# Substitutions in a nanobody directed at a DUF3572 protein

An arginine stands beside a stretch of alanine, methionine and leucine side chains on a helical face of the target, a DUF3572 domain-containing protein from Rhodospirillales. The binder is a nanobody (VHH). All structures are predicted, and every statement about binding is inferred from them without measurement.

Target sequence: MDPFKPYQPRPKVVIPKLTVEDAETIAIKAMAFIAADEDLMPRFINLTGCDSLDDVRGRLTERAFLGSVLDFVLGNEQTTIAFAQSLSMAPEVTMLARAKLP

Starting nanobody: QVQLVESGGGLVQAGGSLRLSCAASRYTEYTSAVAWFRRAPGKEREFVAAISLSDGSTYYADSVKGRFTISRDHAKNTVSLQMNSLRPEDTAVYYCAILYLGLDVPPERYYAYWGQGTRVTVSA

Structure prediction before any mutation:
Amino acid sequence: MDPFKPYQPRPKVVIPKLTVEDAETIAIKAMAFIAADEDLMPRFINLTGCDSLDDVRGRLTERAFLGSVLDFVLGNEQTTIAFAQSLSMAPEVTMLARAKLP
Amino acid sequence: QVQLVESGGGLVQAGGSLRLSCAASRYTEYTSAVAWFRRAPGKEREFVAAISLSDGSTYYADSVKGRFTISRDHAKNTVSLQMNSLRPEDTAVYYCAILYLGLDVPPERYYAYWGQGTRVTVSA
Repeated sequence: MDPFKPYQPRPKVVIPKLTVEDAETIAIKAMAFIAADEDLMPRFINLTGCDSLDDVRGRLTERAFLGSVLDFVLGNEQTTIAFAQSLSMAPEVTMLARAKLP
Repeated sequence: QVQLVESGGGLVQAGGSLRLSCAASRYTEYTSAVAWFRRAPGKEREFVAAISLSDGSTYYADSVKGRFTISRDHAKNTVSLQMNSLRPEDTAVYYCAILYLGLDVPPERYYAYWGQGTRVTVSA
């Protein structure tokens, strides 16, 4: 138990304007969030039609693929909330990032 | 949610040694590598070393090759960075980070989970 931590609230930073590069970074972090979850990753592979982990890795530079990663997160409210909490950001930021990607 | 904690930083004279540790709360089957990065005052964060969790391959920045050794404790969720022959330019906050879906050493933005950092100061 660390008594020096109880009053450090999570920052709720809303990014008022996202660049395409910001959106790409958010989508890459969403992919890592999915990959860290034993339930989400198999479902992502199944839904996106990726053949393997190497296929996913090779597509991380494709903006359209990154958009599909965010679509997966946005398709489930609990996933959207959990992902936003993992980055200490408002849940709306994920949808703003999606809008920046094809 | 994965938590990373670095430890082992401190003050050391040039020519000395330190050993940093990175403890992860867990790894999954999709965790591919653990890397160390560092940020010197006034500079951007830079890659230092990485170890693949799949085959144990190691990778080093040219500036530390031959002086630093990254290793994994196979019985624990820890990765260590042994830093020998330290120089004042090694002064930085050192961060560990986890890579999923691994390439060998991708750009920094591909690392999703980061520790809070441990400070290393090398005095002349």

Numbering is sequential along each chain and follows no antibody scheme. Target residues are identified as such, and all others belong to the binder. Each candidate is built from and compared with the incumbent, the best design so far.

## The three binding loops

The first candidate combines Leu103Phe and Arg109Ala in CDR3. The starting design has no reliable docking position, so neither original residue has assignable contacts. Relative to this incumbent, predicted binding deteriorates. The new complex is also uncertain, leaving no contacts to explain the decline.

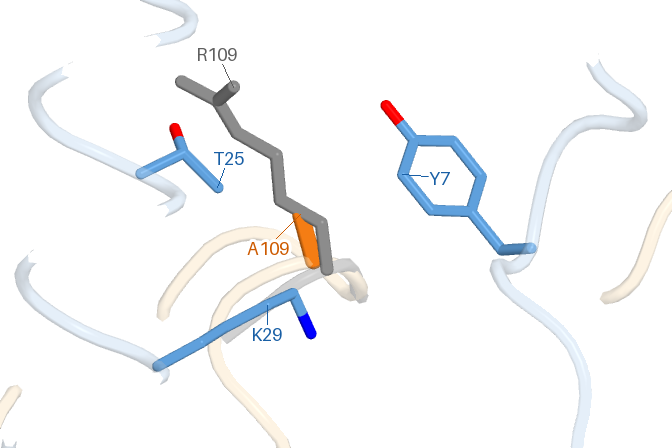
Arg109Ala near target Tyr7, Thr25 and Lys29, with the old binder laid onto the new pose, the old side chain gray, the new one orange and target residues blue. Dashes in these pictures mark polar contacts in a single prediction; some don't hold up in repeat predictions, and the text doesn't count them.

Tyr30Phe in CDR1 and Tyr113Asn in CDR3 replace two tyrosines whose partners are likewise undefined. The binder is predicted to be looser than the incumbent. Its placement remains unresolved, and the effects of losing a hydroxyl at one position and a ring at the other cannot be separated.

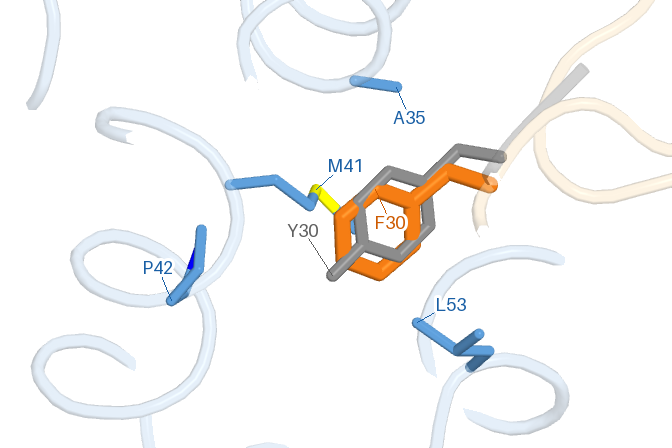
Tyr30Phe with target Ala35, Met41, Pro42 and Leu53.

Glu29Arg in CDR1 and Ser54Arg in CDR2 also alter residues without established contacts. Together they improve predicted affinity, and this candidate becomes the incumbent. A defined complex emerges: Arg29 grazes target Glu38 and Pro42, while Arg54 lies against target Arg57 despite their like charges. Replacing an acid with a base near target Glu38 may relieve repulsion, although neither substitution is tested alone.

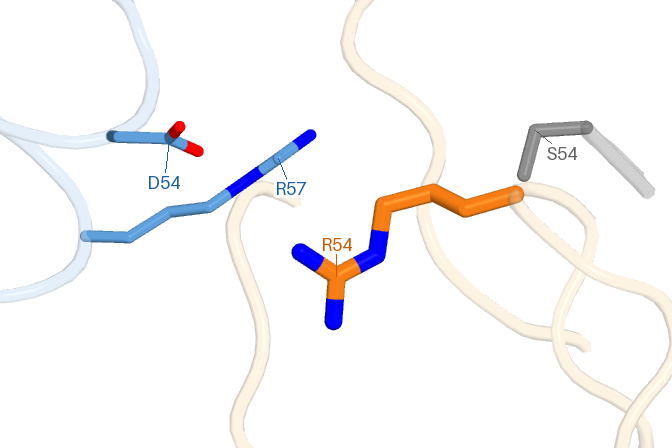
Ser54Arg with target Asp54 and Arg57.

## CDR3 and the target's helical face

Leu101Tyr and Tyr110Leu exchange side-chain types within CDR3. Leu101 nestles among target Met31, Ala35, Met41, Leu53 and Arg57, and Tyr110 rests on target Ile28. Relative to the incumbent, modelled binding deteriorates sharply. The nanobody no longer docks reliably. A tyrosine hydroxyl may be poorly accommodated in that largely apolar pocket, or leucine may cover target Ile28 less well than a ring does.

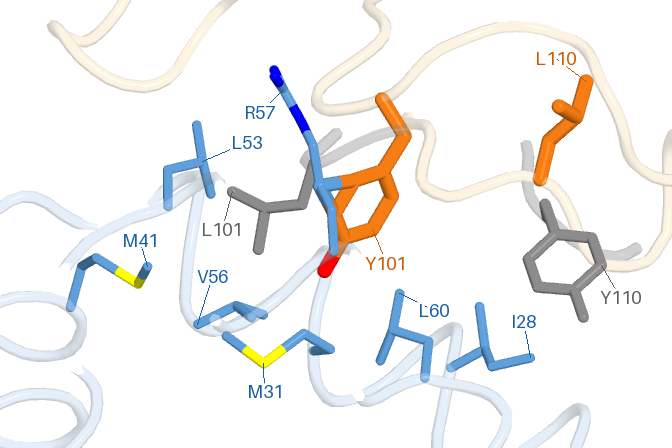
Leu101Tyr and Tyr110Leu with target residues including Ile28, Met31, Leu53 and Arg57.

The next candidate pairs Tyr100Arg with Tyr110Ala. Tyr100 lies across target Ala32, Ala35 and Ala36, further along the helix from the contact between Tyr110 and target Ile28. The binder is expected to be far looser than the incumbent, and no dependable complex results. An alanine patch offers arginine no countercharge, and truncating position 110 removes packing surface, so either change could be responsible.

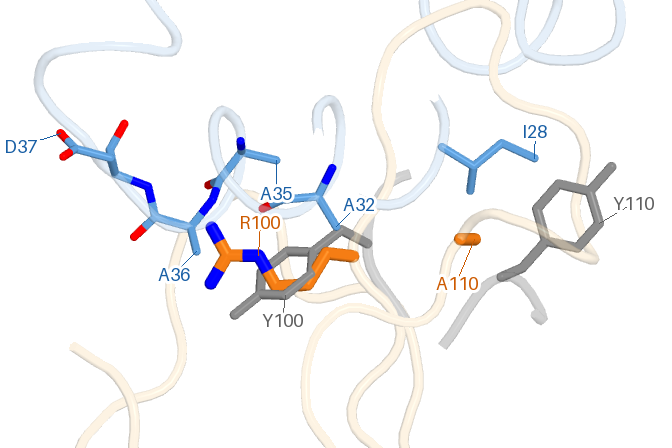
Tyr100Arg and Tyr110Ala, laid onto the earlier design's pose, with target Ile28, Ala32, Ala35, Ala36 and Asp37.

Arg29Tyr and Tyr110Ser replace, respectively, a light contact with target Glu38 and Pro42 and the ring on target Ile28. They give a predicted affinity that is severely compromised, again without a settled orientation. All three candidates lacking Tyr110 fare badly, which suggests that its ring matters, though each carries a second substitution.

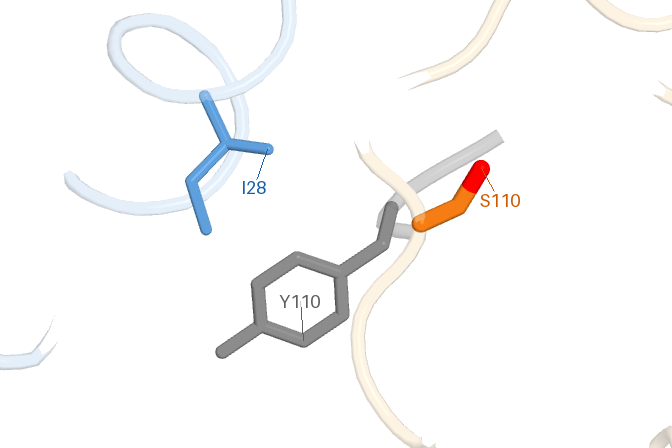
Tyr110Ser with target Ile28.

## Further along CDR3, and CDR2

Val105Pro changes a CDR3 residue that has no persistent target contact. Relative to the incumbent, predicted binding is essentially unchanged, and valine is retained. Proline also finds no steady partner, while Arg54 ceases to lean on target Arg57. Distance from the target probably explains the tolerance at position 105.

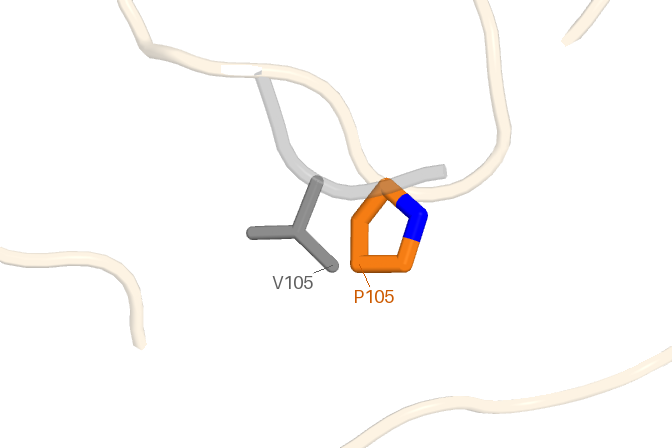
Val105Pro, with no target residue close enough to be drawn.

Pro107Asp and Ala112Val come next. Pro107 has no stable partner, and Ala112 only brushes target Lys29 and Ala32. The binder is predicted to be far tighter, and both substitutions are carried forward. Asp107 makes no lasting contact, but Val112 settles against target Ala32 and Leu87 as the nanobody shifts.

In the new arrangement, Leu103 reaches target Leu60, and Arg109 gains a backbone hydrogen bond to target Lys29 while losing its salt bridge to target Glu24. Packing is also lost between Leu101 and target Met41, and between Arg54 and target Arg57. Valine may fill space that alanine leaves empty, and removing proline may let the loop adjust, but their contributions are not isolated.

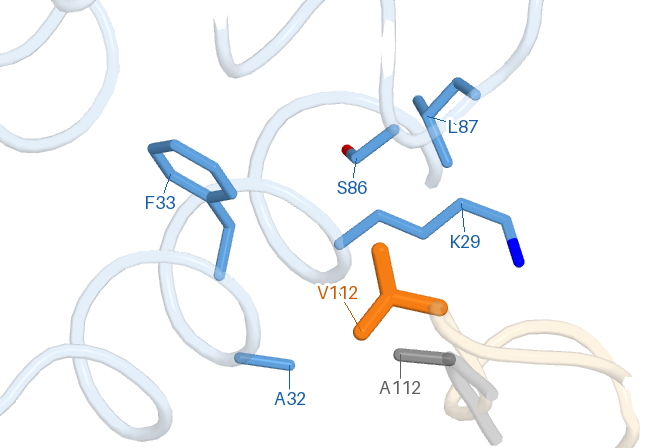
Ala112Val with target Lys29, Ala32, Phe33, Ser86 and Leu87.

Arg54Trp replaces the CDR2 arginine that sits near the like charge of target Arg57. Computed affinity is approximately conserved, so Arg54 stays. Tryptophan contacts target Leu53. Because trading an apparent repulsion for apolar contact makes little difference, this position seems permissive.

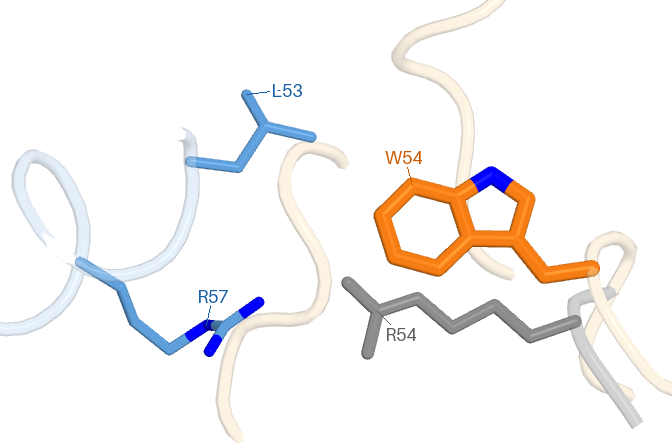
Arg54Trp with target Leu53 and Arg57.

## The target's alanine patch

Tyr113Leu replaces a ring at the end of CDR3 that rests on target Ala36 and Ser86. Relative to the incumbent, predicted binding deteriorates greatly. Leucine holds no steady contact, Thr28 parts from target Ala36, and Tyr100 parts from target Ala32. A new salt bridge between Arg26 and target Glu38 does not compensate. The ring probably provides reach and helps seat nearby residues on the helix.

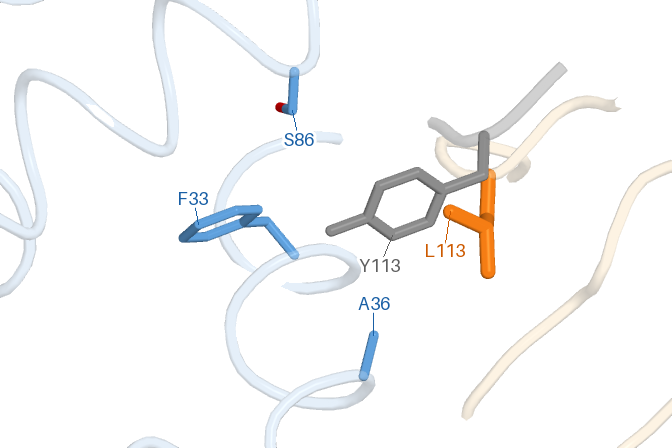
Tyr113Leu with target Phe33, Ala36 and Ser86.

Tyr100Trp is combined with Arg109Ile. Tyr100 covers target Ala32, Ala35 and Ala36, while Arg109 touches target Thr25 and makes a backbone hydrogen bond to target Lys29. The binder is modelled as much looser than the incumbent and cannot be placed with confidence. Tryptophan may be too bulky for such a close approach to the helix, or the branched isoleucine may disturb the loop.

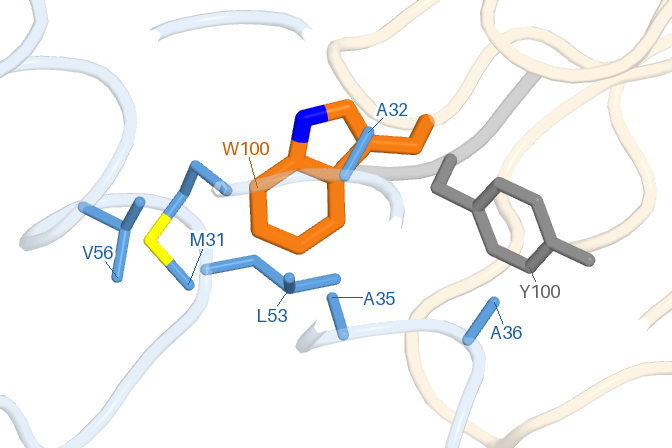
Tyr100Trp with target residues including Ala32, Ala35 and Ala36.

## The pocket beside target Arg57

Leu101Gly removes the side chain that meets target Met31, Ala35 and Leu53, at a position that also forms a backbone hydrogen bond to target Arg57. It gives a predicted affinity that is heavily compromised. No well-defined complex remains, probably because glycine empties the pocket and makes the loop more flexible.

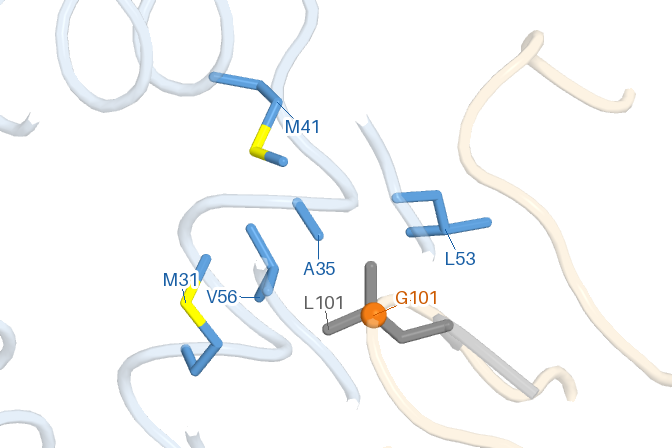
Leu101Gly with target Met31, Ala35, Met41, Leu53 and Val56.

Leu101Glu places an acid among the same target residues. Relative to the incumbent, computed binding deteriorates steeply, and docking again becomes uncertain. Although target Arg57 is nearby, the cost of burying a carboxylate among apolar groups probably exceeds any attraction.

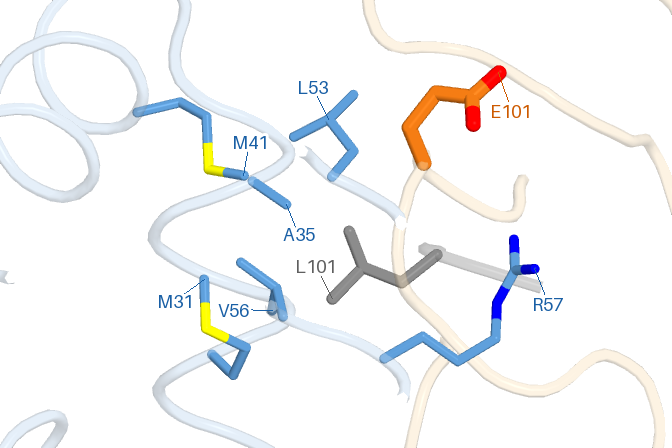
Leu101Glu with target residues including Met31, Leu53 and Arg57.

Leu101Phe alters that pocket residue alongside Ser52Asp, at a CDR2 position without steady contact. The binder is predicted to be tighter and becomes the incumbent. Phe101 keeps the leucine's contacts and extends to target Val56 and Leu60, whereas Asp52 gains no partner.

Elsewhere, Arg26 forms a salt bridge with target Glu38 and a hydrogen bond to the backbone of target Ala36, and Arg29 bonds to the backbone of target Asp51. Thr28 loses its hydrogen bond to target Ala35, Tyr100 its packing on that residue, and Tyr111 its backbone bond to target Lys29. Fuller occupation of the pocket by a ring lacking tyrosine's hydroxyl is a plausible explanation, but Asp52 may contribute.

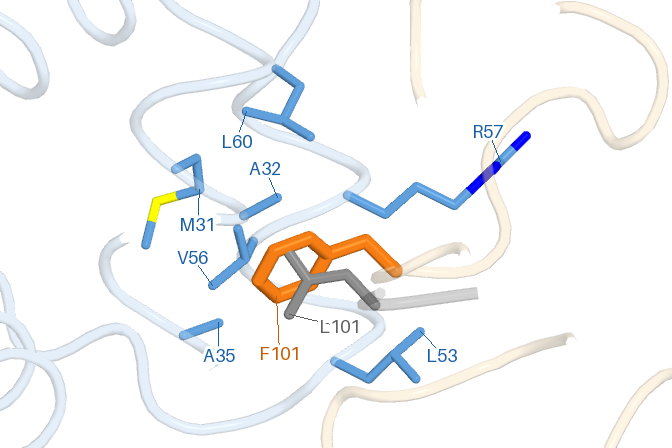
Leu101Phe with target residues including Met31, Ala35, Leu53, Val56 and Leu60.

## The flanks of the CDR3 interface

Tyr113Phe removes the hydroxyl from a ring now resting on target Ala36. Introduced alone, it improves predicted affinity and is kept. Phe113 contacts both Phe33 and Ala36 of the target, while Tyr30 loses contact with target Ser52. Together with the leucine result, this suggests that the site favors an aromatic ring, preferably without a polar tip.

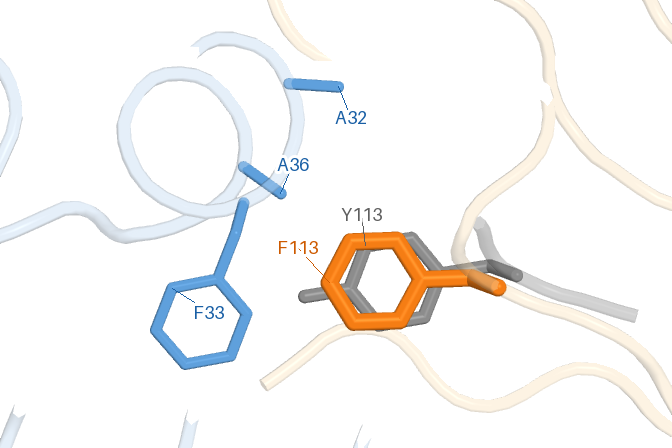
Tyr113Phe with target Ala32, Phe33 and Ala36.

Leu103Val and Val112Gly shrink two CDR3 residues. Leu103 spans target Ile28 and Leu60, and Val112 now lies against target Lys29. The binder is expected to be far looser than the incumbent. Val103 touches target Arg57 and Leu60 but leaves target Ile28, and Gly112 only skims target Ala32. Tyr30 loses its hydrogen bond to the backbone of target Asp51, although Thr28 regains its bond to target Ala35 and Phe101 reaches target Met41. Reduced apolar packing at either substituted position probably outweighs these gains.

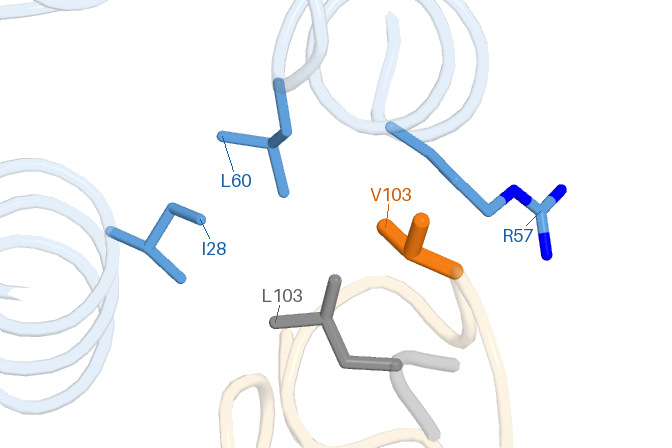
Leu103Val with target Ile28, Arg57 and Leu60.

## The whole interface

The best design overall carries Glu29Arg, Ser52Asp, Ser54Arg, Leu101Phe, Pro107Asp, Ala112Val and Tyr113Phe. It has a confidently modelled interface and is predicted to bind far better than the starting nanobody.

Final nanobody: QVQLVESGGGLVQAGGSLRLSCAASRYTRYTSAVAWFRRAPGKEREFVAAIDLRDGSTYYADSVKGRFTISRDHAKNTVSLQMNSLRPEDTAVYYCAILYFGLDVPDERYYVFWGQGTRVTVSA

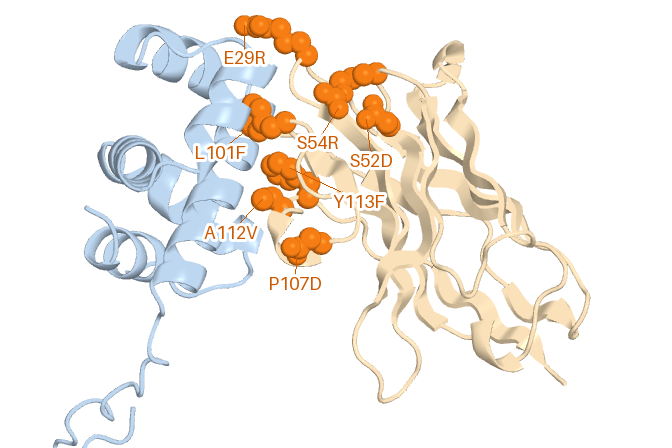
The final complex, with the target pale blue, the binder pale orange and side chains that differ from the start shown as orange spheres.

The predictions favor a CDR3 that covers the target's helices with apolar side chains. Phenylalanine at 101 fills the pocket lined by target Met31, Ala35, Leu53, Val56 and Leu60, and phenylalanine at 113 meets target Phe33 and Ala36. Paired substitutions give less direct support for Tyr100 on the alanine patch, Leu103 and Tyr110 on target Ile28, and Val112 on target Lys29. CDR1 supplies a polar rim, with Arg26 facing target Glu38, and Arg29 and Tyr30 bonding to the backbone of target Asp51. Position 54 tolerates tryptophan, and position 105 tolerates proline.

The predictions most clearly disfavor emptying the pocket at 101, placing an acid in it, or removing the ring at 113. More tentatively, they argue against replacing Tyr100 or Tyr110 and against shortening the side chains at 103 and 112.